# Designing a minibinder for hydroxyacylglutathione hydrolase

The target is hydroxyacylglutathione hydrolase from Rhodobacterales.

Target sequence: MVMGCGRLFEGSPAQMWETLERLSALPGETLLHSGHEYALSNIRFALSVDPQNAELRRRAVETQALRAAGRPSVPARLDHERATNPFLRAGDPAIKAGLGLNDAPDVAVFTELRRRKDAF

Starting binder: MSKAEEFAEKLRRELPDADVRLFGKGAMAAVSAAWRTKDGKKRHAVFFDDVDEFPEELFRSVVDEVRASR

Predicted complex (target, then binder):
């Protein structure tokens, strides 16, 4: 979840999207904890699909500094995750445009994001 | 029983006043907890692990954080 969404083992992209929508509806101050530290690699992918996102660029700098100092990137606030994680921003017009999916439903955009992450 | 389900059950046993819920399955399985701090504020946390391991260190840090906030 921290800048990622996991791999497909048992579910479809639509099921993953539904779960992400439910999690995204929680209060913005919700804290996100991950069992593993993948934030830097997930941020590299996020920048590849959402390069003009100023909040994401700022988060990338902050996270690089935390990791260089040996500090964890979690917990992270959900409102910050919603603003920066491309898997929670599948409805964003700029992301859709960059993928060539301007007219696609959000779940189709999410599915393409997942496909690109798996190939990244 | 998945590691996420085991994690949720352990949290319910250790934090009986918290509202612990399981979301999703497999790699998207996540556990949420909601509780009240001593100042009456409601806190929410979500715990996930992309490889479905939910290590004991994660469990212990969560319990310690919740108890310290109450």
């Amino acid at each position: 979840m921290v800048m990622g969404c996991g791999r497909l083992f048992e579910g479809s992209p639509a099921q993953m999207w539904e779960t992400l929508e439910r999690l995204s509806a929680l209060p913005g101050e919700t804290l996100l904890h991950s069992g593993h530290e993948y934030a830097l690699s997930n941020i590299r992918f996020a920048l590849s699909v959402d390069p003009q996102n100023a909040e994401l660029r700022r988060r990338a700098v902050e996270t690089q500094a935390l990791r260089a100092a040996g500090r964890p990137s979690v917990p992270a606030r959900l409102d910050h995750e919603r603003a920066t994680n491309p898997f929670l921003r599948a409805g964003d017009p700029a992301i859709k445009a960059g993928l060539g999916l301007n007219d696609a439903p959000d779940v189709a955009v999410f599915t393409e994001l997942r496909r690109r992450k798996d190939a990244f | 029983m998945s590691k996420a389900e085991e994690f949720a059950e352990k949290l319910r046993r250790e934090l009986p006043d918290a509202d612990v819920r399981l979301f999703g399955k497999g790699a998207m399985a996540a556990v949420s907890a909601a509780w009240r701090t001593k100042d009456g504020k409601k806190r929410h946390a979500v715990f996930f692990d992309d490889v479905d391991e939910f290590p004991e260190e994660l469990f212990r840090s969560v319990v310690d954080e919740v108890r310290a906030s109450r």

All structures and changes in binding described here are computed predictions, not measurements.

## M to N at position 28, A to V at 45, E to D at 56

This candidate's predicted affinity is higher than that of the starting binder, so it becomes the current lead. In a binder loop, M28 lies against target C5, M16 and L20; N28 keeps M16 and hydrogen-bonds to the backbone of R7. Binder V45 rests on target L31, which alanine only grazes, while position 56 makes no steady contact either way. The new bond and fuller packing may both help, but neither is tested alone.

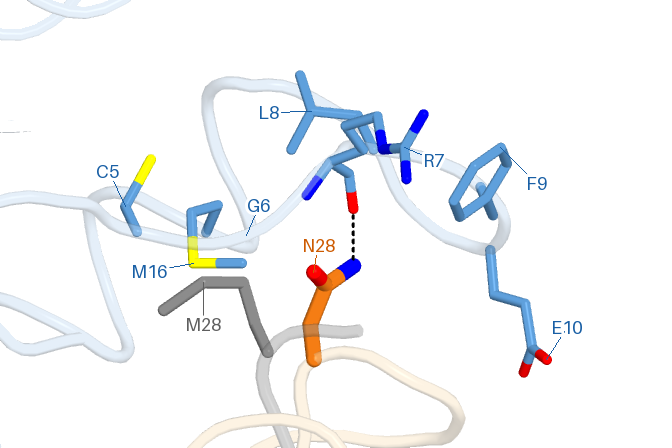
M to N at position 28 near target R7 and M16, with the old side chain gray, the new one orange and target residues blue. Each close-up shows one of several predicted models, with close polar atoms joined by dashes; the text goes by what most predictions agree on, which may be fewer bonds.

## L to H at position 22

Against the current lead, modelled binding is weaker. L22, in the binder's first strand, only brushes target R22, and histidine makes no steady contact. Yet the pose shifts, and binder H44 loses target P27, T30 and its backbone bond to L31. The leucine may support the interface indirectly.

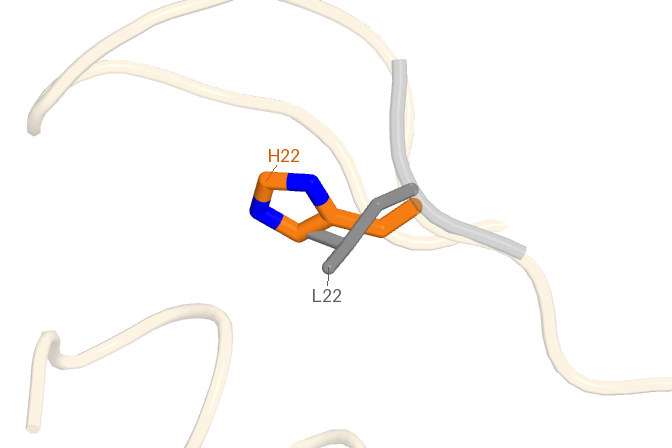
L to H at position 22, with no target residue close enough to draw.

## F to M at position 48

I read this change as a large predicted gain, and it is carried forward. In the binder's third strand, both residues touch target M1 and pair backbones with H33. Methionine trades target C5 and L23 for L32 and S34, and neighbouring binder D49 gains a hydrogen bond to S34. A flexible hydrophobic chain probably fits along this target strand better than a rigid ring.

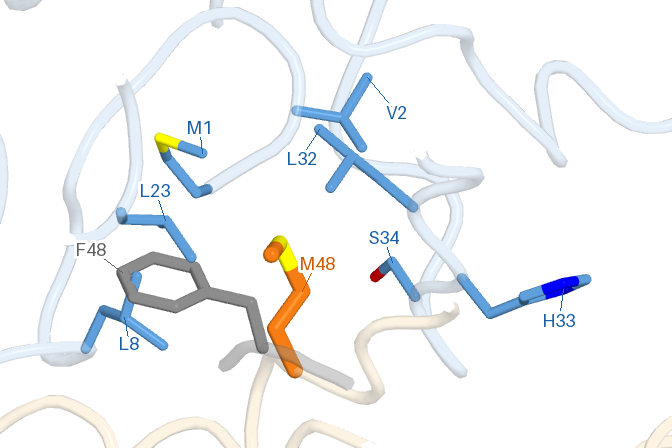
F to M at position 48, with target M1, L32, H33 and S34.

## K to A at position 25, N to P at 28, H to F at 44

Computed affinity falls below that of the current lead. The pose shifts, bringing binder A25 to target Q15, E18 and T19. P28 cannot donate asparagine's hydrogen bond to target R7 and meets T19 instead. F44 leaves target P27 and T30 for L31, H33 and P75. Binder V46 loses its backbone bonds to target L31 and H33, suggesting that the new contacts cannot compensate for disrupted strand pairing.

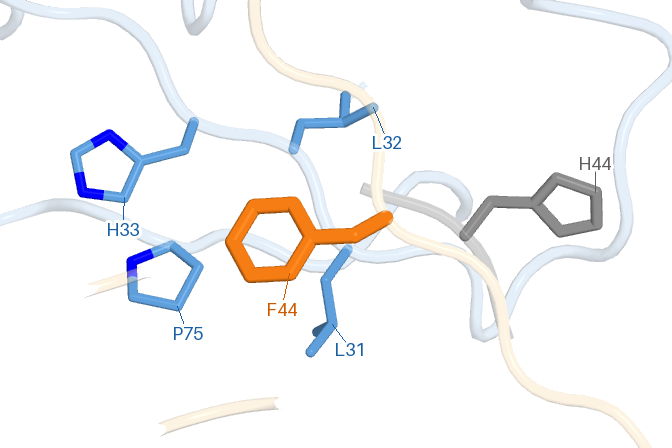
H to F at position 44 near target L31, H33 and P75, with the old binder laid onto the new pose.

## E to G at position 53

Predicted binding is about equivalent, and the current lead stays. The binder's loop glutamate has only a glancing contact with target H36, so removing its side chain apparently costs little.

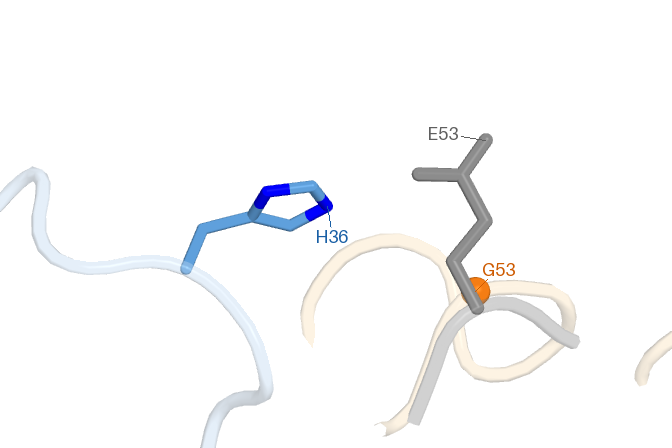
E to G at position 53, near target H36.

## M to T at position 48, D to W at 49, F to G at 54

I take this candidate to be a large loss for predicted binding. Binder T48 hydrogen-bonds to target M1 and still pairs with H33, but gives up L32 and S34. W49 loses aspartate's hydrogen bonds to target M1, S34 and H36. G54 removes the ring covering target H33 to G35, and the pose shifts. The likely cause is the combined loss around target S34.

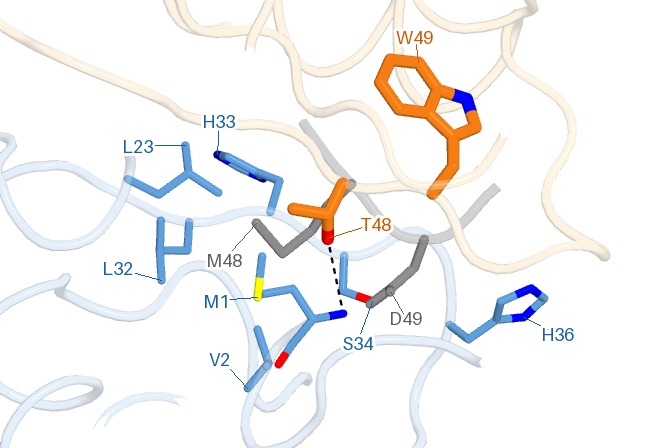
M to T at position 48 and D to W at 49, with target M1, L32, S34 and H36.

## R to P at position 43, V to L at 46, P to R at 55

The expected affinity is lower than the current lead's. Binder L46 preserves strand pairing and adds target L26 to valine's contacts with L23 and L32. However, R55 loses proline's contact with target G35, and P43 loses a faint one with E29. Proline also suits strands poorly, though no single change can be blamed.

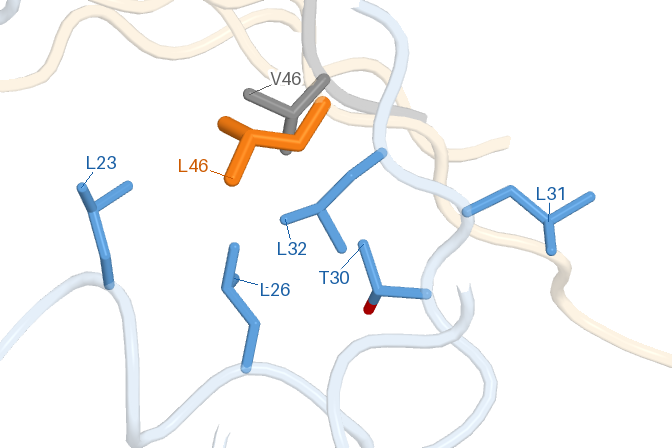
V to L at position 46, among target L23, L26 and L32.

## G to D at position 26

Compared with the current lead, computed binding is weaker. The binder's loop glycine grazes target E10, whereas aspartate rests on F9. Elsewhere, binder F23 loses target L26 and M48 loses S34. The loop may need glycine's backbone freedom.

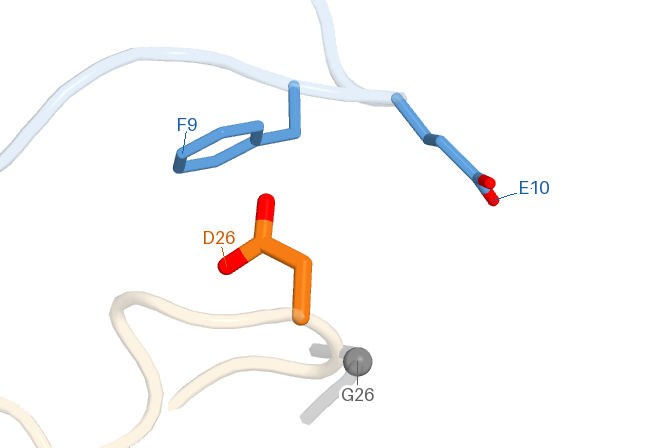
G to D at position 26, beside target F9 and E10.

## F to L at position 23, N to E at 28, R to Q at 43

To my eye, this is a large predicted loss. Binder L23 touches target T19, R22 and L23 but misses L26. E28 loses the bond to target R7 and puts negative charge near E10. Binder Q43 takes over backbone pairing with target L31 from H44, suggesting a slipped strand. Both repulsion and slippage may contribute.

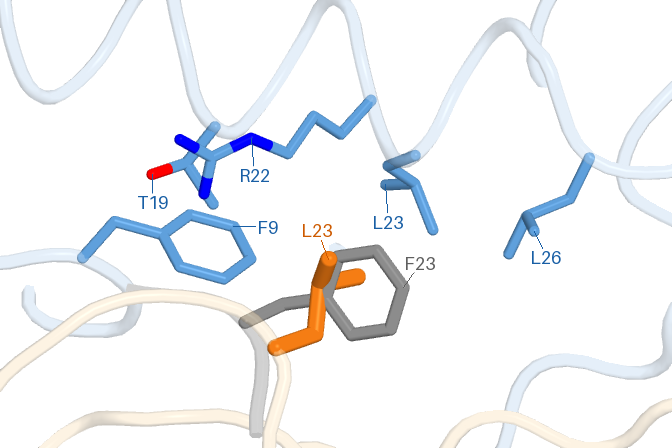
F to L at position 23, with target T19, R22, L23 and L26.

## L to Q at position 58

Predicted affinity rises, making this candidate the current lead. Leucine, in the binder's second helix, has no steady target contact, but glutamine hydrogen-bonds to the backbone of target S34. That added polar anchor plausibly explains the gain. Binder N28 also moves its packing to target G6 and M16, and A30 meets target L23.

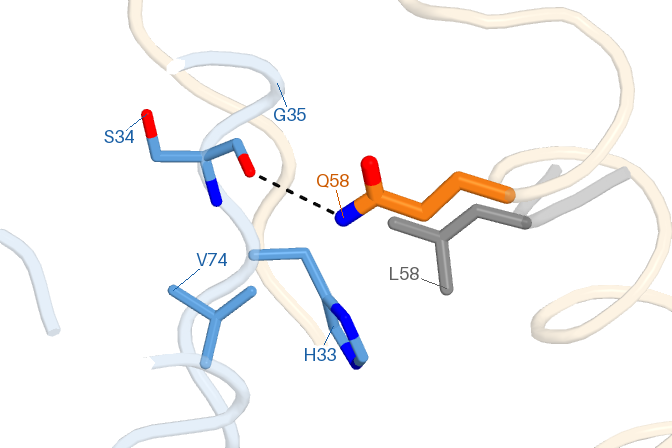
L to Q at position 58, with target H33, S34 and G35.

## V to T at position 62

Modelled binding is weaker than the current lead's. Both binder helix residues rest against target H33, so the local contact does not explain the result. Threonine's hydroxyl may suit this spot less than valine's methyl group, and binder A30 also loses target L23.

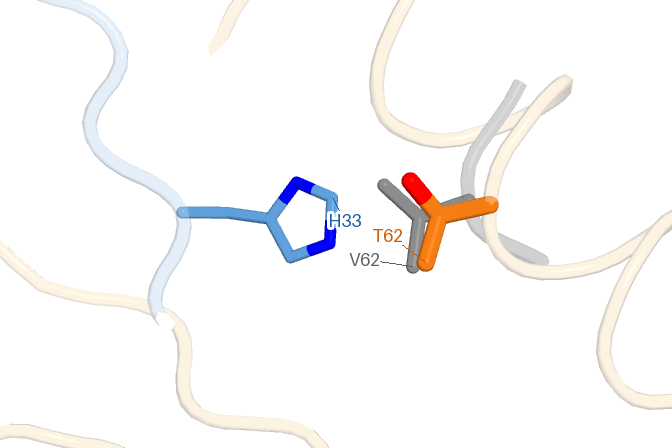
V to T at position 62, against target H33.

## D to N at position 64

I see this as essentially neutral for predicted binding, and it is not kept. Neither residue in this binder helix steadily touches the target, so the charge probably matters little.

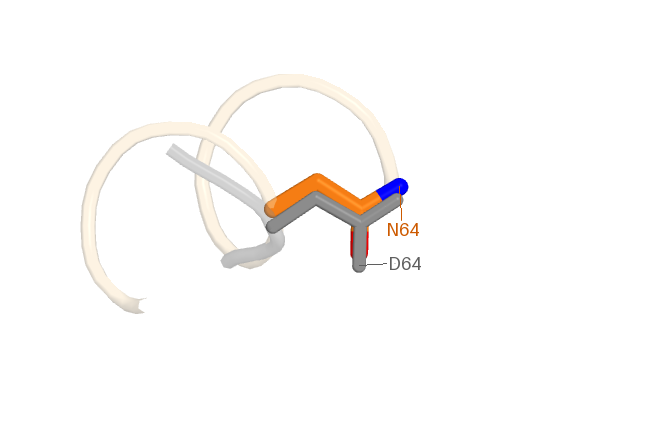
D to N at position 64, with no target residue close enough to draw.

## D to Y at position 50

Computed affinity is about the same, leaving the current lead in place. The binder's loop aspartate only skims target H36 and Y38, and tyrosine finds no steady partner. The added ring apparently goes unused.

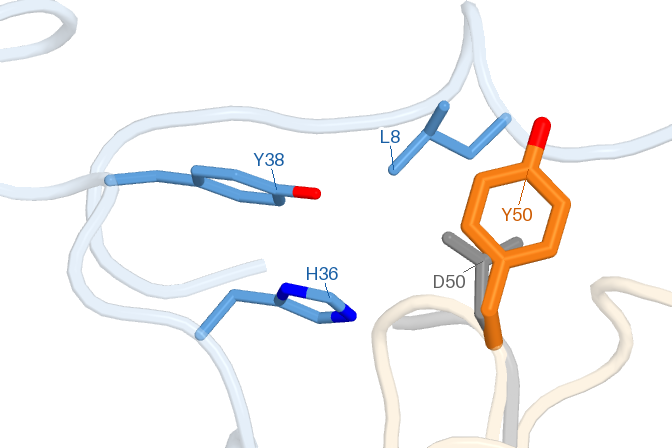
D to Y at position 50, near target H36 and Y38.

## G to N at position 26, H to S at 44, Q to A at 58

Beside the current lead, this candidate is predicted to bind more weakly. Binder N26 only brushes target L8 to E10. S44 keeps the backbone bond to target L31 but loses P27 and T30, while A58 cannot bond to target S34 as glutamine does. These losses, and replacing the loop glycine, could each contribute.

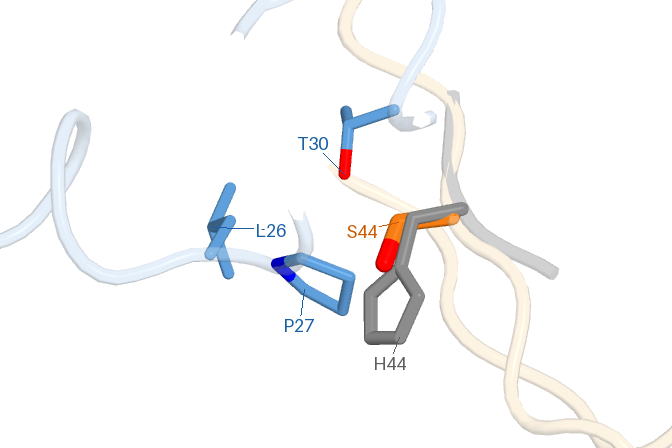
H to S at position 44, with target L26, P27 and T30.

## F to E at position 23

By my reading, this is a loss for predicted binding. Binder E23 forms a salt bridge with target R22 and still touches L23, but abandons L26. The charge pair seemingly cannot replace a broad ring lying across this largely hydrophobic patch.

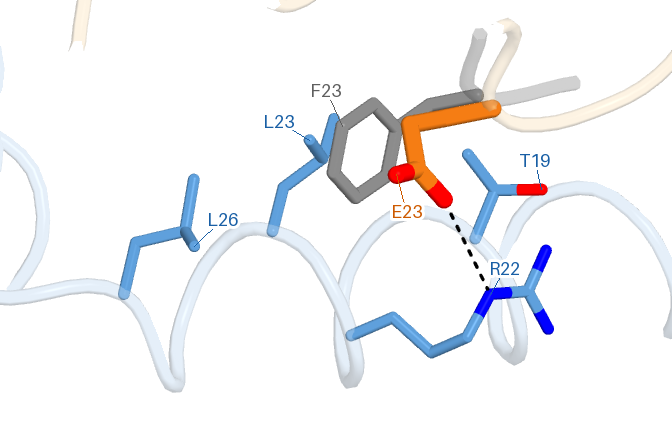
F to E at position 23, with target R22, L23 and L26.

## F to L at position 23, G to T at 24, D to E at 49

Predicted affinity is far lower than the current lead's. Binder L23 again misses target L26, though its backbone bonds to R22. T24 adds packing and a hydrogen bond at target T19. E49 keeps the bond to target S34 and reaches the backbones of M1 and G6. Meanwhile binder N28 loses target G6 and M16, and A30 loses L23. With so much also gained, the contacts do not explain the size of the drop.

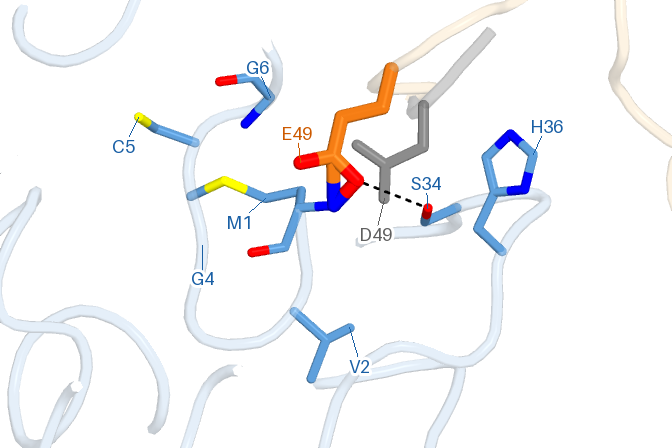
D to E at position 49, with target M1, G6 and S34.

## The final design and what this target wants

The best design carries M to N at position 28, A to V at 45, F to M at 48, E to D at 56 and L to Q at 58. Its interface is confidently modelled, and its predicted binding is far stronger than the starting binder's.

Final binder: MSKAEEFAEKLRRELPDADVRLFGKGANAAVSAAWRTKDGKKRHVVFMDDVDEFPDEQFRSVVDEVRASR

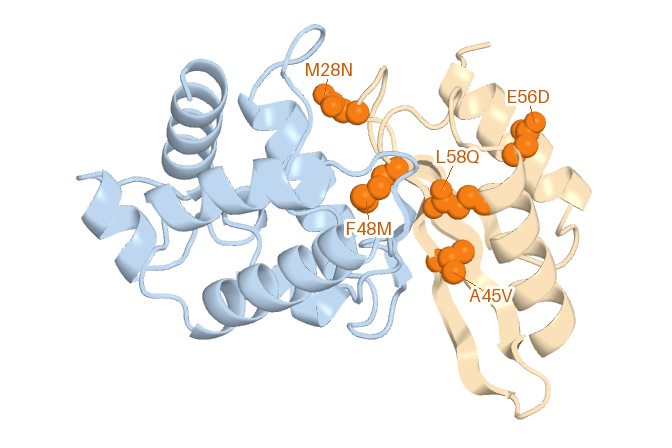
The final complex, with the target pale blue, the binder pale orange and side chains that differ from the start as orange spheres.

The predictions favor a binder strand whose backbone pairs with target L31 and H33 through positions 44, 46 and 48. Along it, they favor histidine at 44 against target P27 and T30, a hydrophobic side chain at 46 against L23 and L32, and flexible methionine at 48. An aromatic ring at binder position 23 covers target R22, L23 and L26.

Around target H33 to G35, the favored design combines packing from binder V45, F54, P55 and V62 with hydrogen bonds from D49 and Q58. A neutral amide at binder position 28 reaches the backbone of target R7. Support is clearest for F23, M48, Q58 and V62, which are each compared through a single change.

Binder positions 50, 53 and 64 tolerate the changes tried. The predictions discourage replacing binder L22 or G26, removing the ring at 23, placing negative charge near target E10, and gaining new contacts at the expense of strand pairing.